Substitutions in a Minibinder Against an SMI1/KNR4 Family Protein

The target was an SMI1/KNR4 family protein from Burkholderiales, possibly a single domain of it.

Target sequence: MEAIDKLIENARGAGTEVWIAGPATTADINAVECALQVEFPPLYREFLANYGAMSVGDSAVSGITDEGALVGNGGSVHFDTLRLRAEAGLPVQLVVVGVHEDGAYCLDTSRRMHGGECSVVNFEYHSNQHDAPIAADFQQWLMRFVLG

Starting binder sequence: MTRAQREEIAFLQEELKPLREERRLIFRELAQAIADGDDEGEEFWYAAFREVNRQIRQVLLQIRQVRAQ

Structure prediction before any mutation:
Amino acid sequence: MEAIDKLIENARGAGTEVWIAGPATTADINAVECALQVEFPPLYREFLANYGAMSVGDSAVSGITDEGALVGNGGSVHFDTLRLRAEAGLPVQLVVVGVHEDGAYCLDTSRRMHGGECSVVNFEYHSNQHDAPIAADFQQWLMRFVLG
Amino acid sequence: MTRAQREEIAFLQEELKPLREERRLIFRELAQAIADGDDEGEEFWYAAFREVNRQIRQVLLQIRQVRAQ
């Protein structure tokens, strides 16, 4: 996460507001995995353990806040994922990491790449479908789409 | 909301349509570059994403400002 910390410093130095929820516990991370019936890829687990959840300007990264792992608010990965499953037909293998105005950026947990990582895809409400990977893993998505 | 505000929002919503289509194209091209292992293409399309997304956010901000009047 050293590269992420540097990008956060750069964003703040440029005047961008960055909010960080704070580290999530292993127990909370496991609770969300159990509730969603998925296994988080290692880099996303590391993000949750070090930052919890994040917002960078108008961009939000869904995660775990100090309100709890299974809280029913936007920005919770639990809530964001279950809401899209219920309201938009999100496939059960997709985990919402960033809601946007036309859909969500999601980890695709159905396929493991090198190091056990999952690619990030864009899911759109209108089509109820997702594109092929737009980032090879969570960290690349975070660095290029959120912090870039 | 006034008639003038509704008309301005409708105009801004029409401006969003080509930007959203461009973003969808960029996603498709980015996905192809990743599949091909084309590092140069990935960087090109990622930069294109940042610019179109900035434009989309700017139009959305304008719509929010009109609604707040």
């Amino acid at each position: 996460m050293e590269a992420i910390d540097k990008l956060i410093e750069n964003a703040r130095g440029a005047g961008t507001e960055v909010w960080i929820a704070g580290p999530a516990t292993t127990a909370d991370i496991n609770a969300v995995e159990c509730a969603l019936q998925v296994e988080f890829p290692p880099l996303y687990r590391e993000f949750l353990a070090n930052y919890g959840a994040m917002s960078v300007g108008d961009s939000a990264v869904s995660g775990i806040t100090d309100e709890g792992a299974l809280v029913g608010n936007g920005g919770s990965v639990h809530f964001d994922t279950l809401r899209l499953r219920a309201e938009a037909g999100l496939p059960v293998q997709l985990v919402v990491v960033g809601v946007h105005e036309d859909g969500a950026y999601c980890l695709d947990t159905s396929r493991r790449m090198h190091g056990g990582e999952c690619s990030v895809v864009n899911f759109e409400y209108h089509s109820n479908q997702h594109d092929a990977p737009i980032a090879a893993d969570f960290q690349q998505w975070l660095m290029r789409f959120v912090l870039g | 909301m006034t008639r003038a505000q509704r008309e301005e929002i409708a105009f801004l919503q029409e401006e969003l349509k080509p930007l959203r289509e461009e973003r969808r194209l960029i996603f498709r091209e980015l996905a192809q570059a990743i599949a091909d292992g084309d590092d140069e293409g990935e960087e090109f399309w990622y930069a294109a994403f940042r610019e179109v997304n900035r434009q989309i956010r700017q139009v959305l901000l304008q719509i929010r400002q009109v609604r707040a009047q």

All structures, and all judgments of whether a substitution strengthened, weakened or preserved binding, came from computation rather than measurement.

The first design changed binder Arg57 to Tyr and was predicted to bind more weakly than the parent sequence. Arg57, in the second helix, had rested against target Ser59 and formed a hydrogen bond with it. Tyrosine made similar contacts with the neighboring Asp58 instead. A rigid ring may have suited this polar spot less well than a flexible, charged chain.

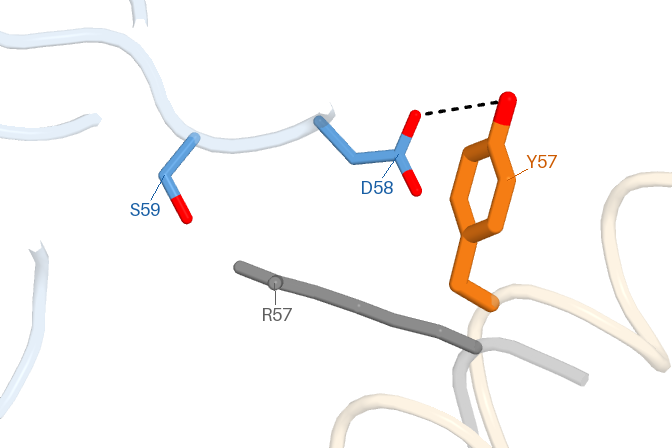
Binder Arg57 to Tyr beside target Asp58 and Ser59, with the old side chain gray, the new one orange and target residues blue. Only one of the repeated predictions is pictured each time, with dashes for its possible hydrogen bonds; a bond that most other predictions lack is treated as absent in the text.

With the same parent as the baseline, Arg57 to Asn raised predicted affinity. Asparagine gave up Ser59 and settled against target Asp58, suggesting that a compact polar group fitted here. The first helix also changed partners: binder Arg20 moved its salt bridge from target Asp102 to Glu101, and Arg24 replaced Arg23 in pairing with Asp102. The gain may therefore not have been purely local. This design became the parent sequence.

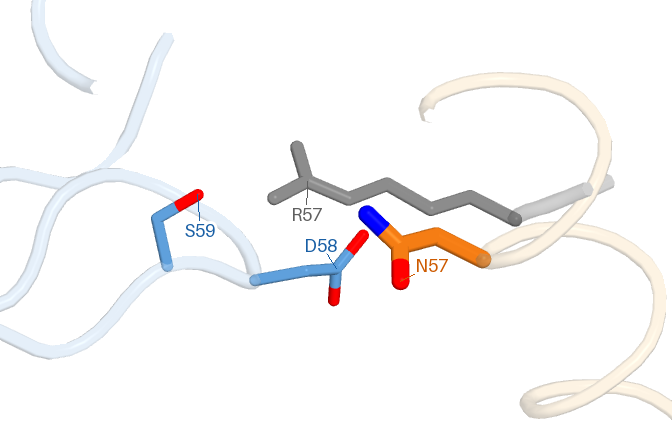
Binder Arg57 to Asn, with target Asp58 and Ser59.

Binder Leu30 to Lys was classed as strongly affinity-reducing in the predictions. Leu30, in the first helix, had lain against target Ile134 and Phe145, whereas the lysine variant could not be placed reliably on the target. The likely difficulty was the cost of stripping water from a charged amine among hydrophobic side chains.

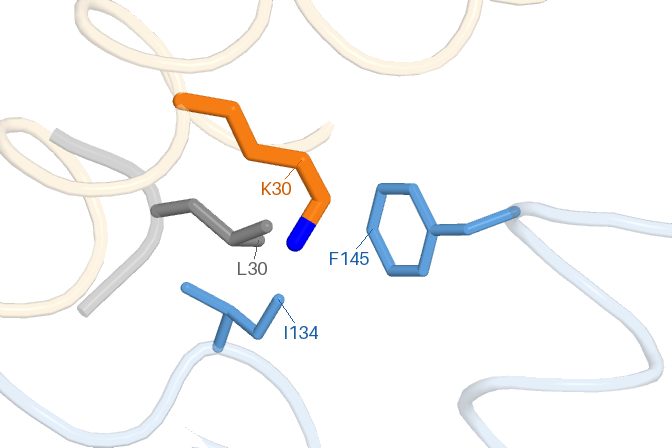
Binder Leu30 to Lys, with target Ile134 and Phe145.

Changing binder Ile56 to Tyr produced much looser modelled binding than that of the parent sequence. Ile56, in the second helix, had only grazed target Glu101, while tyrosine reached Asp102 with a hydrogen bond. Binder Arg20 and Arg23 returned to Asp102, and the Arg20–Glu101 and Arg24–Asp102 pairs dissolved. The ring may have crowded this acidic loop, although the contacts did not account for so large a decline.

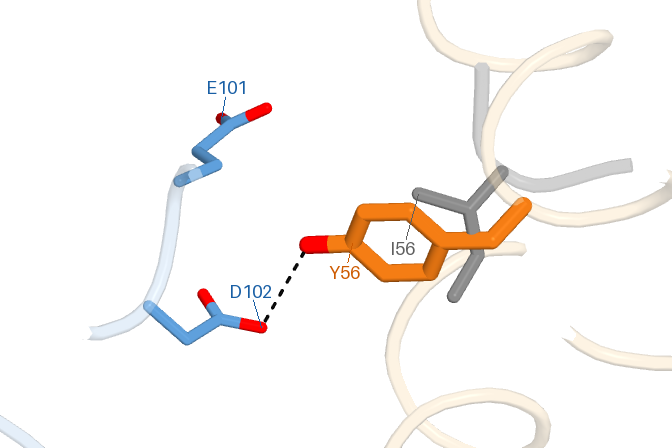
Binder Ile56 to Tyr, with target Glu101 and Asp102.

The binder variant with Asn57 to Leu was expected to bind far more weakly than the parent sequence. Where asparagine had nestled against target Asp58, leucine made only glancing contact with Asp58 and Glu101, and the salt bridges of the first helix rearranged as in the preceding design. Since leucine and asparagine are of similar size, the comparison suggested that polarity mattered beside these carboxylates.

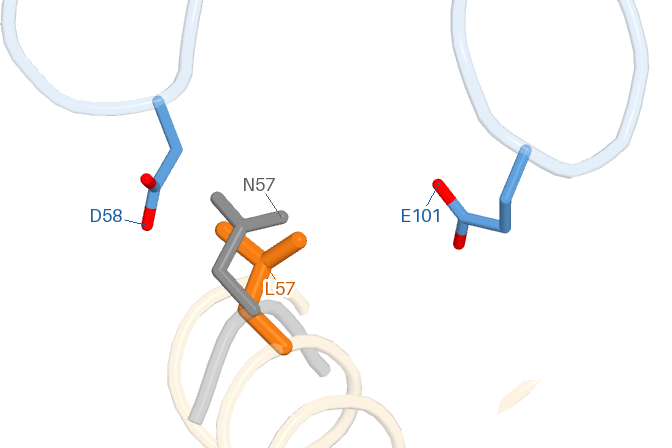
Binder Asn57 to Leu, with target Asp58 and Glu101.

Relative to the parent sequence, binder Tyr46 to Lys sharply lowered computed affinity. The aromatic ring, in the second helix, had covered target Arg144 and Phe145. Lysine offered a hydrogen bond to the Arg144 backbone instead, and the binder shifted, with Arg20 and Arg23 losing their salt bridges to target Glu101 and turning to Asp102. A slender cation was probably a poor replacement for a broad ring, especially beside a positively charged arginine.

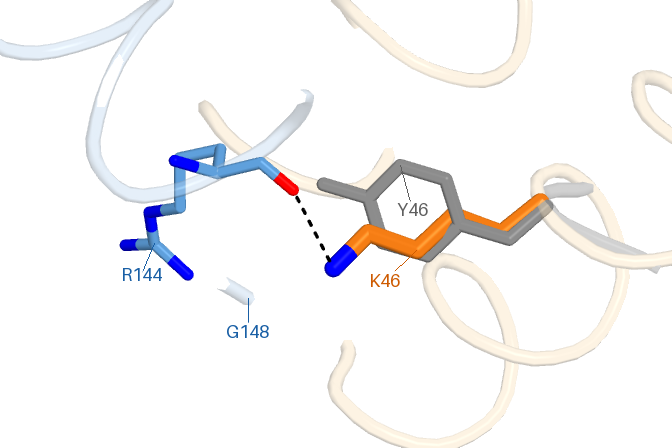
Binder Tyr46 to Lys, with target Arg144 and Gly148 and the old binder superimposed on the new pose.

The next design combined binder Arg20 to Lys with Phe49 to Gln, and the pair was predicted to be affinity-enhancing. Arg20 had paired with target Glu101, whereas lysine lay along both Glu101 and Asp102 and formed its salt bridge with Asp102. In the second helix, Phe49 had touched target Tyr105 and Phe145. Glutamine let go of Tyr105 but stayed against Phe145 and added a hydrogen bond to its backbone.

Elsewhere, binder Arg23 took over from Arg24 at Asp102 and Ile34 gained contact with target Ala135, while Arg24 drew back somewhat from Glu124 and Leu30 left Phe145. Neither substitution was tested alone, so the credit could not be divided. Both were carried forward in the new parent sequence.

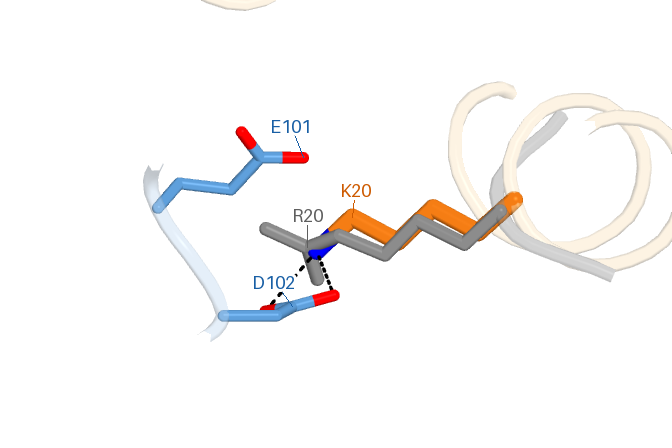
Binder Arg20 to Lys, with target Glu101 and Asp102.

Binder Glu42 to Tyr, compared with this parent, gave much looser predicted binding. Glu42, in the second helix, had formed a salt bridge with target Arg144. Tyrosine instead leaned on Gln140 and hydrogen-bonded to the backbone of Ile134, while binder Tyr46 switched from that backbone to the backbone of Arg144. Binder Phe27 also lost target Phe145, and Arg23 lost Asp102. The new contacts apparently could not repay the missing charge pair and the disturbance around it.

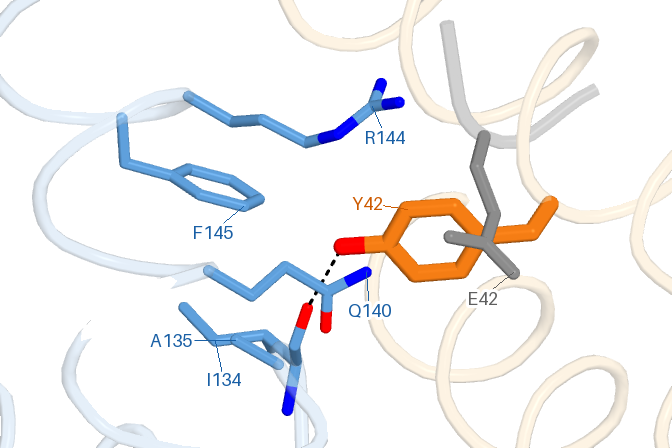
Binder Glu42 to Tyr, with target Ile134, Ala135, Gln140, Arg144 and Phe145.

A design with binder Arg50 to Tyr was expected to show far weaker binding than the parent sequence. Arg50 had reached from the second helix to donate a hydrogen bond to the backbone of target Arg144 and to lie against Gly148. Tyrosine found no lasting partner, and the binder adopted a different pose. Arginine's reach and hydrogen bonding had presumably helped to fix the orientation.

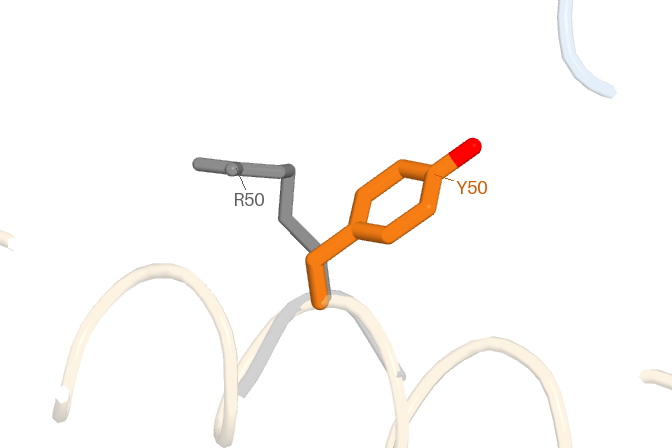
Binder Arg50 to Tyr, with the old binder superimposed on the new pose and no target residue near enough to be drawn.

Against the same baseline, binder Arg24 to Pro greatly lowered modelled affinity. The salt bridge to target Glu124 disappeared, proline made no stable contact in its place, and binder Ile34 slipped from target Ala135. Proline also lacks the backbone amide hydrogen that a helix needs, so both lost charge and strain in the first helix may have contributed.

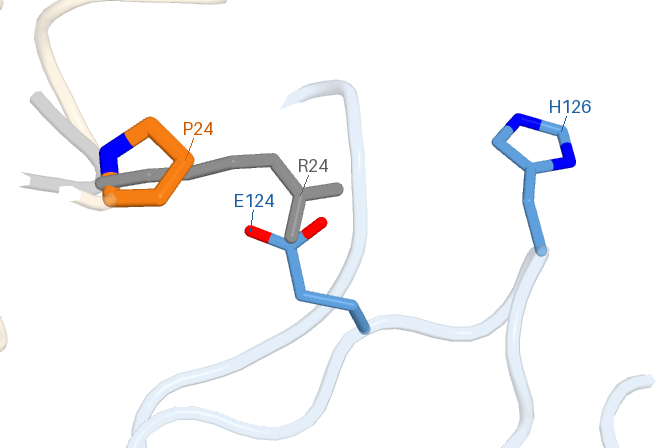
Binder Arg24 to Pro, with target Glu124 and His126.

Binder Asp39 to Glu, together with Glu42 to Tyr, was computed to be strongly affinity-reducing. In the parent sequence Asp39 had brushed target Arg144 and Glu42 had paired with it, but no dependable arrangement emerged for the variant. Tyr42 had already fared badly alone. The longer acid at position 39 did not rescue it, and its own effect remained unknown.

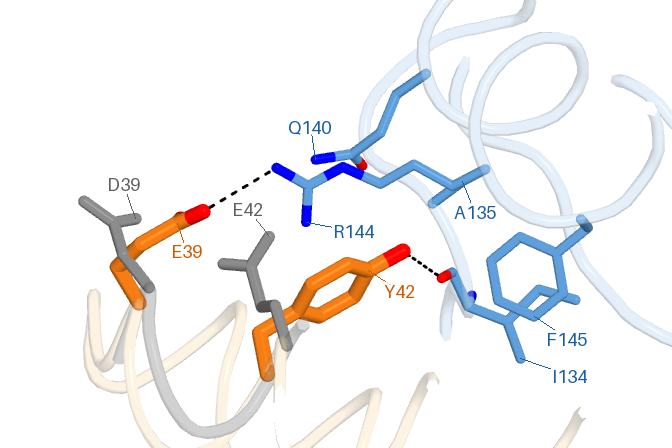
Binder Glu42 to Tyr and Asp39 to Glu, with target Ile134, Ala135, Gln140, Arg144 and Phe145.

Replacing binder Arg23 with Lys produced looser predicted binding than that of the parent sequence. Arginine had bridged target Glu101 and Asp102, whereas lysine paired with Asp58. The binder shifted, and Lys20 lost its hold on the acidic loop, although Arg24 picked up Glu101. Charge alone was thus seemingly insufficient: the broad guanidinium group of arginine can engage neighboring carboxylates more readily than a single amine.

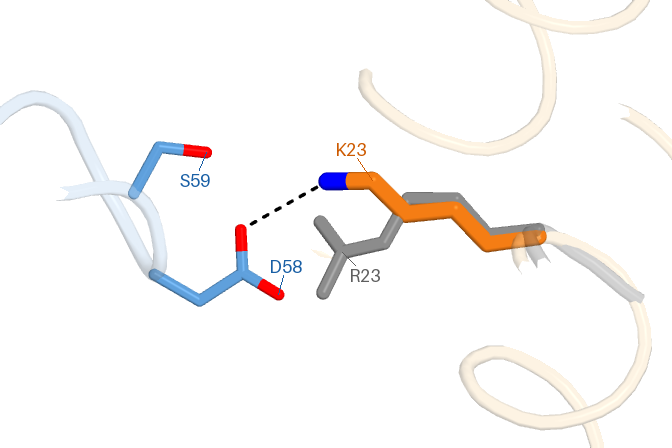
Binder Arg23 to Lys, with target Asp58 and Ser59 and the old binder superimposed on the new pose.

The variant with binder Lys20 to Ser was expected to bind much more weakly than the parent sequence. Lys20 had stretched along target Glu101 and Asp102 and paired with the latter. With serine, the position of the binder became uncertain. A short, neutral side chain probably supplied neither the reach nor the charge that lysine and arginine had each provided.

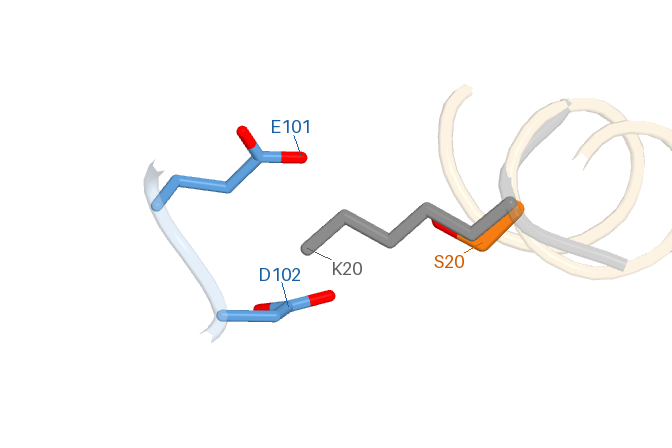
Binder Lys20 to Ser, with target Glu101 and Asp102 and the variant superimposed on the earlier design's pose.

With the parent sequence as the reference, binder Asn53 to Lys plus Asn57 to Arg markedly lowered predicted affinity. Asn53, in the second helix, had only skimmed target Tyr105 and Phe145. Lysine formed a hydrogen bond to the Phe145 backbone, while binder Gln49 lost its own. Arg57 held no consistent contact where asparagine had met Asp58, and the binder shifted. The result agreed with the earlier preference for Asn57, but either substitution could have been responsible.

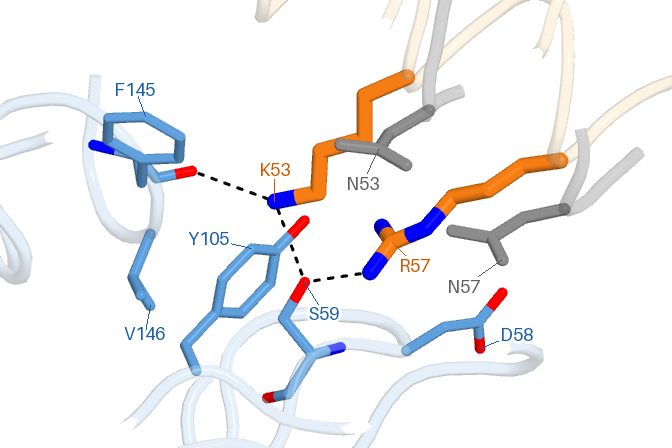
Binder Asn53 to Lys and Asn57 to Arg, with target Asp58, Ser59, Tyr105, Phe145 and Val146.

Binder Lys20 to Pro was rated in the predictions as strongly affinity-reducing. It removed the side chain that had engaged target Glu101 and Asp102, and no trustworthy pose was found. Proline may have distorted the first helix, but because serine had fared similarly, loss of the long cation was the simpler explanation.

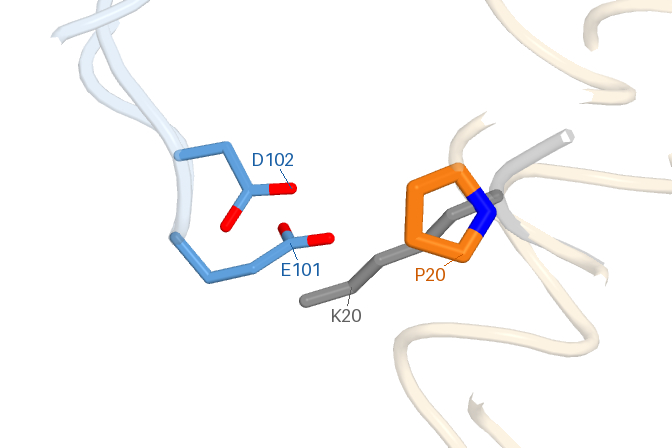
Binder Lys20 to Pro, with target Glu101 and Asp102 and the variant superimposed on the earlier design's pose.

Combining binder Arg23 to Lys with Leu30 to Met produced far looser computed binding than that of the parent sequence. Lys23 again abandoned target Glu101 and Asp102 for Asp58, adding a hydrogen bond to Ser59. Methionine touched Phe145 where leucine had touched Ile134, and the binder sat in a different pose. The decline exceeded that for Lys23 alone, suggesting an added cost of methionine, at least in this combination.

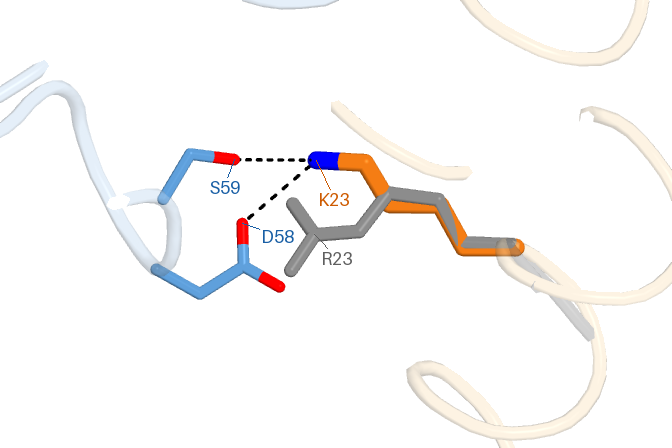
Binder Arg23 to Lys, with target Asp58 and Ser59 and the old binder superimposed on the new pose.

The best design overall carried Arg20 to Lys, Phe49 to Gln and Arg57 to Asn. Its interface was modelled with confidence, and its predicted binding was far stronger than that of the starting binder.

Final binder sequence: MTRAQREEIAFLQEELKPLKEERRLIFRELAQAIADGDDEGEEFWYAAQREVNRQINQVLLQIRQVRAQ

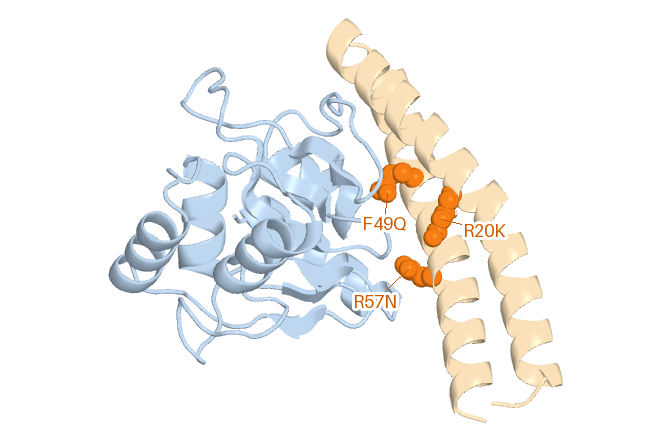
The whole final complex, with the target pale blue, the binder pale orange and side chains that differ from the start as orange spheres.

The predictions favored a hydrophobic center flanked by matched charges. At the center, binder Phe27 lay against target Tyr105, Asn122, Ile134 and Phe145, with Leu30, Ala31 and Ile34 along the loop from Ala132 to Ala135. Of these binder residues only Leu30 was varied, and leucine remained preferred. The acidic side of the target called for long cations: Lys20 and Arg23 at Glu101 and Asp102, and Arg24 at Glu124. Target Arg144 was met by the acids Glu42 and Glu43 and the ring of Tyr46, while Tyr46, Gln49 and Arg50 supplied hydrogen bonds to the target backbone. Beside target Asp58, small, polar Asn57 did best.

The predictions disfavored lysine in place of Leu30, Tyr46 or Arg23, serine at position 20, proline at 20 or 24, leucine at 57, and tyrosine at 42, 50, 56 or 57. They generally favored keeping the existing charge pairs and close packing over adding a hydrogen bond at their expense.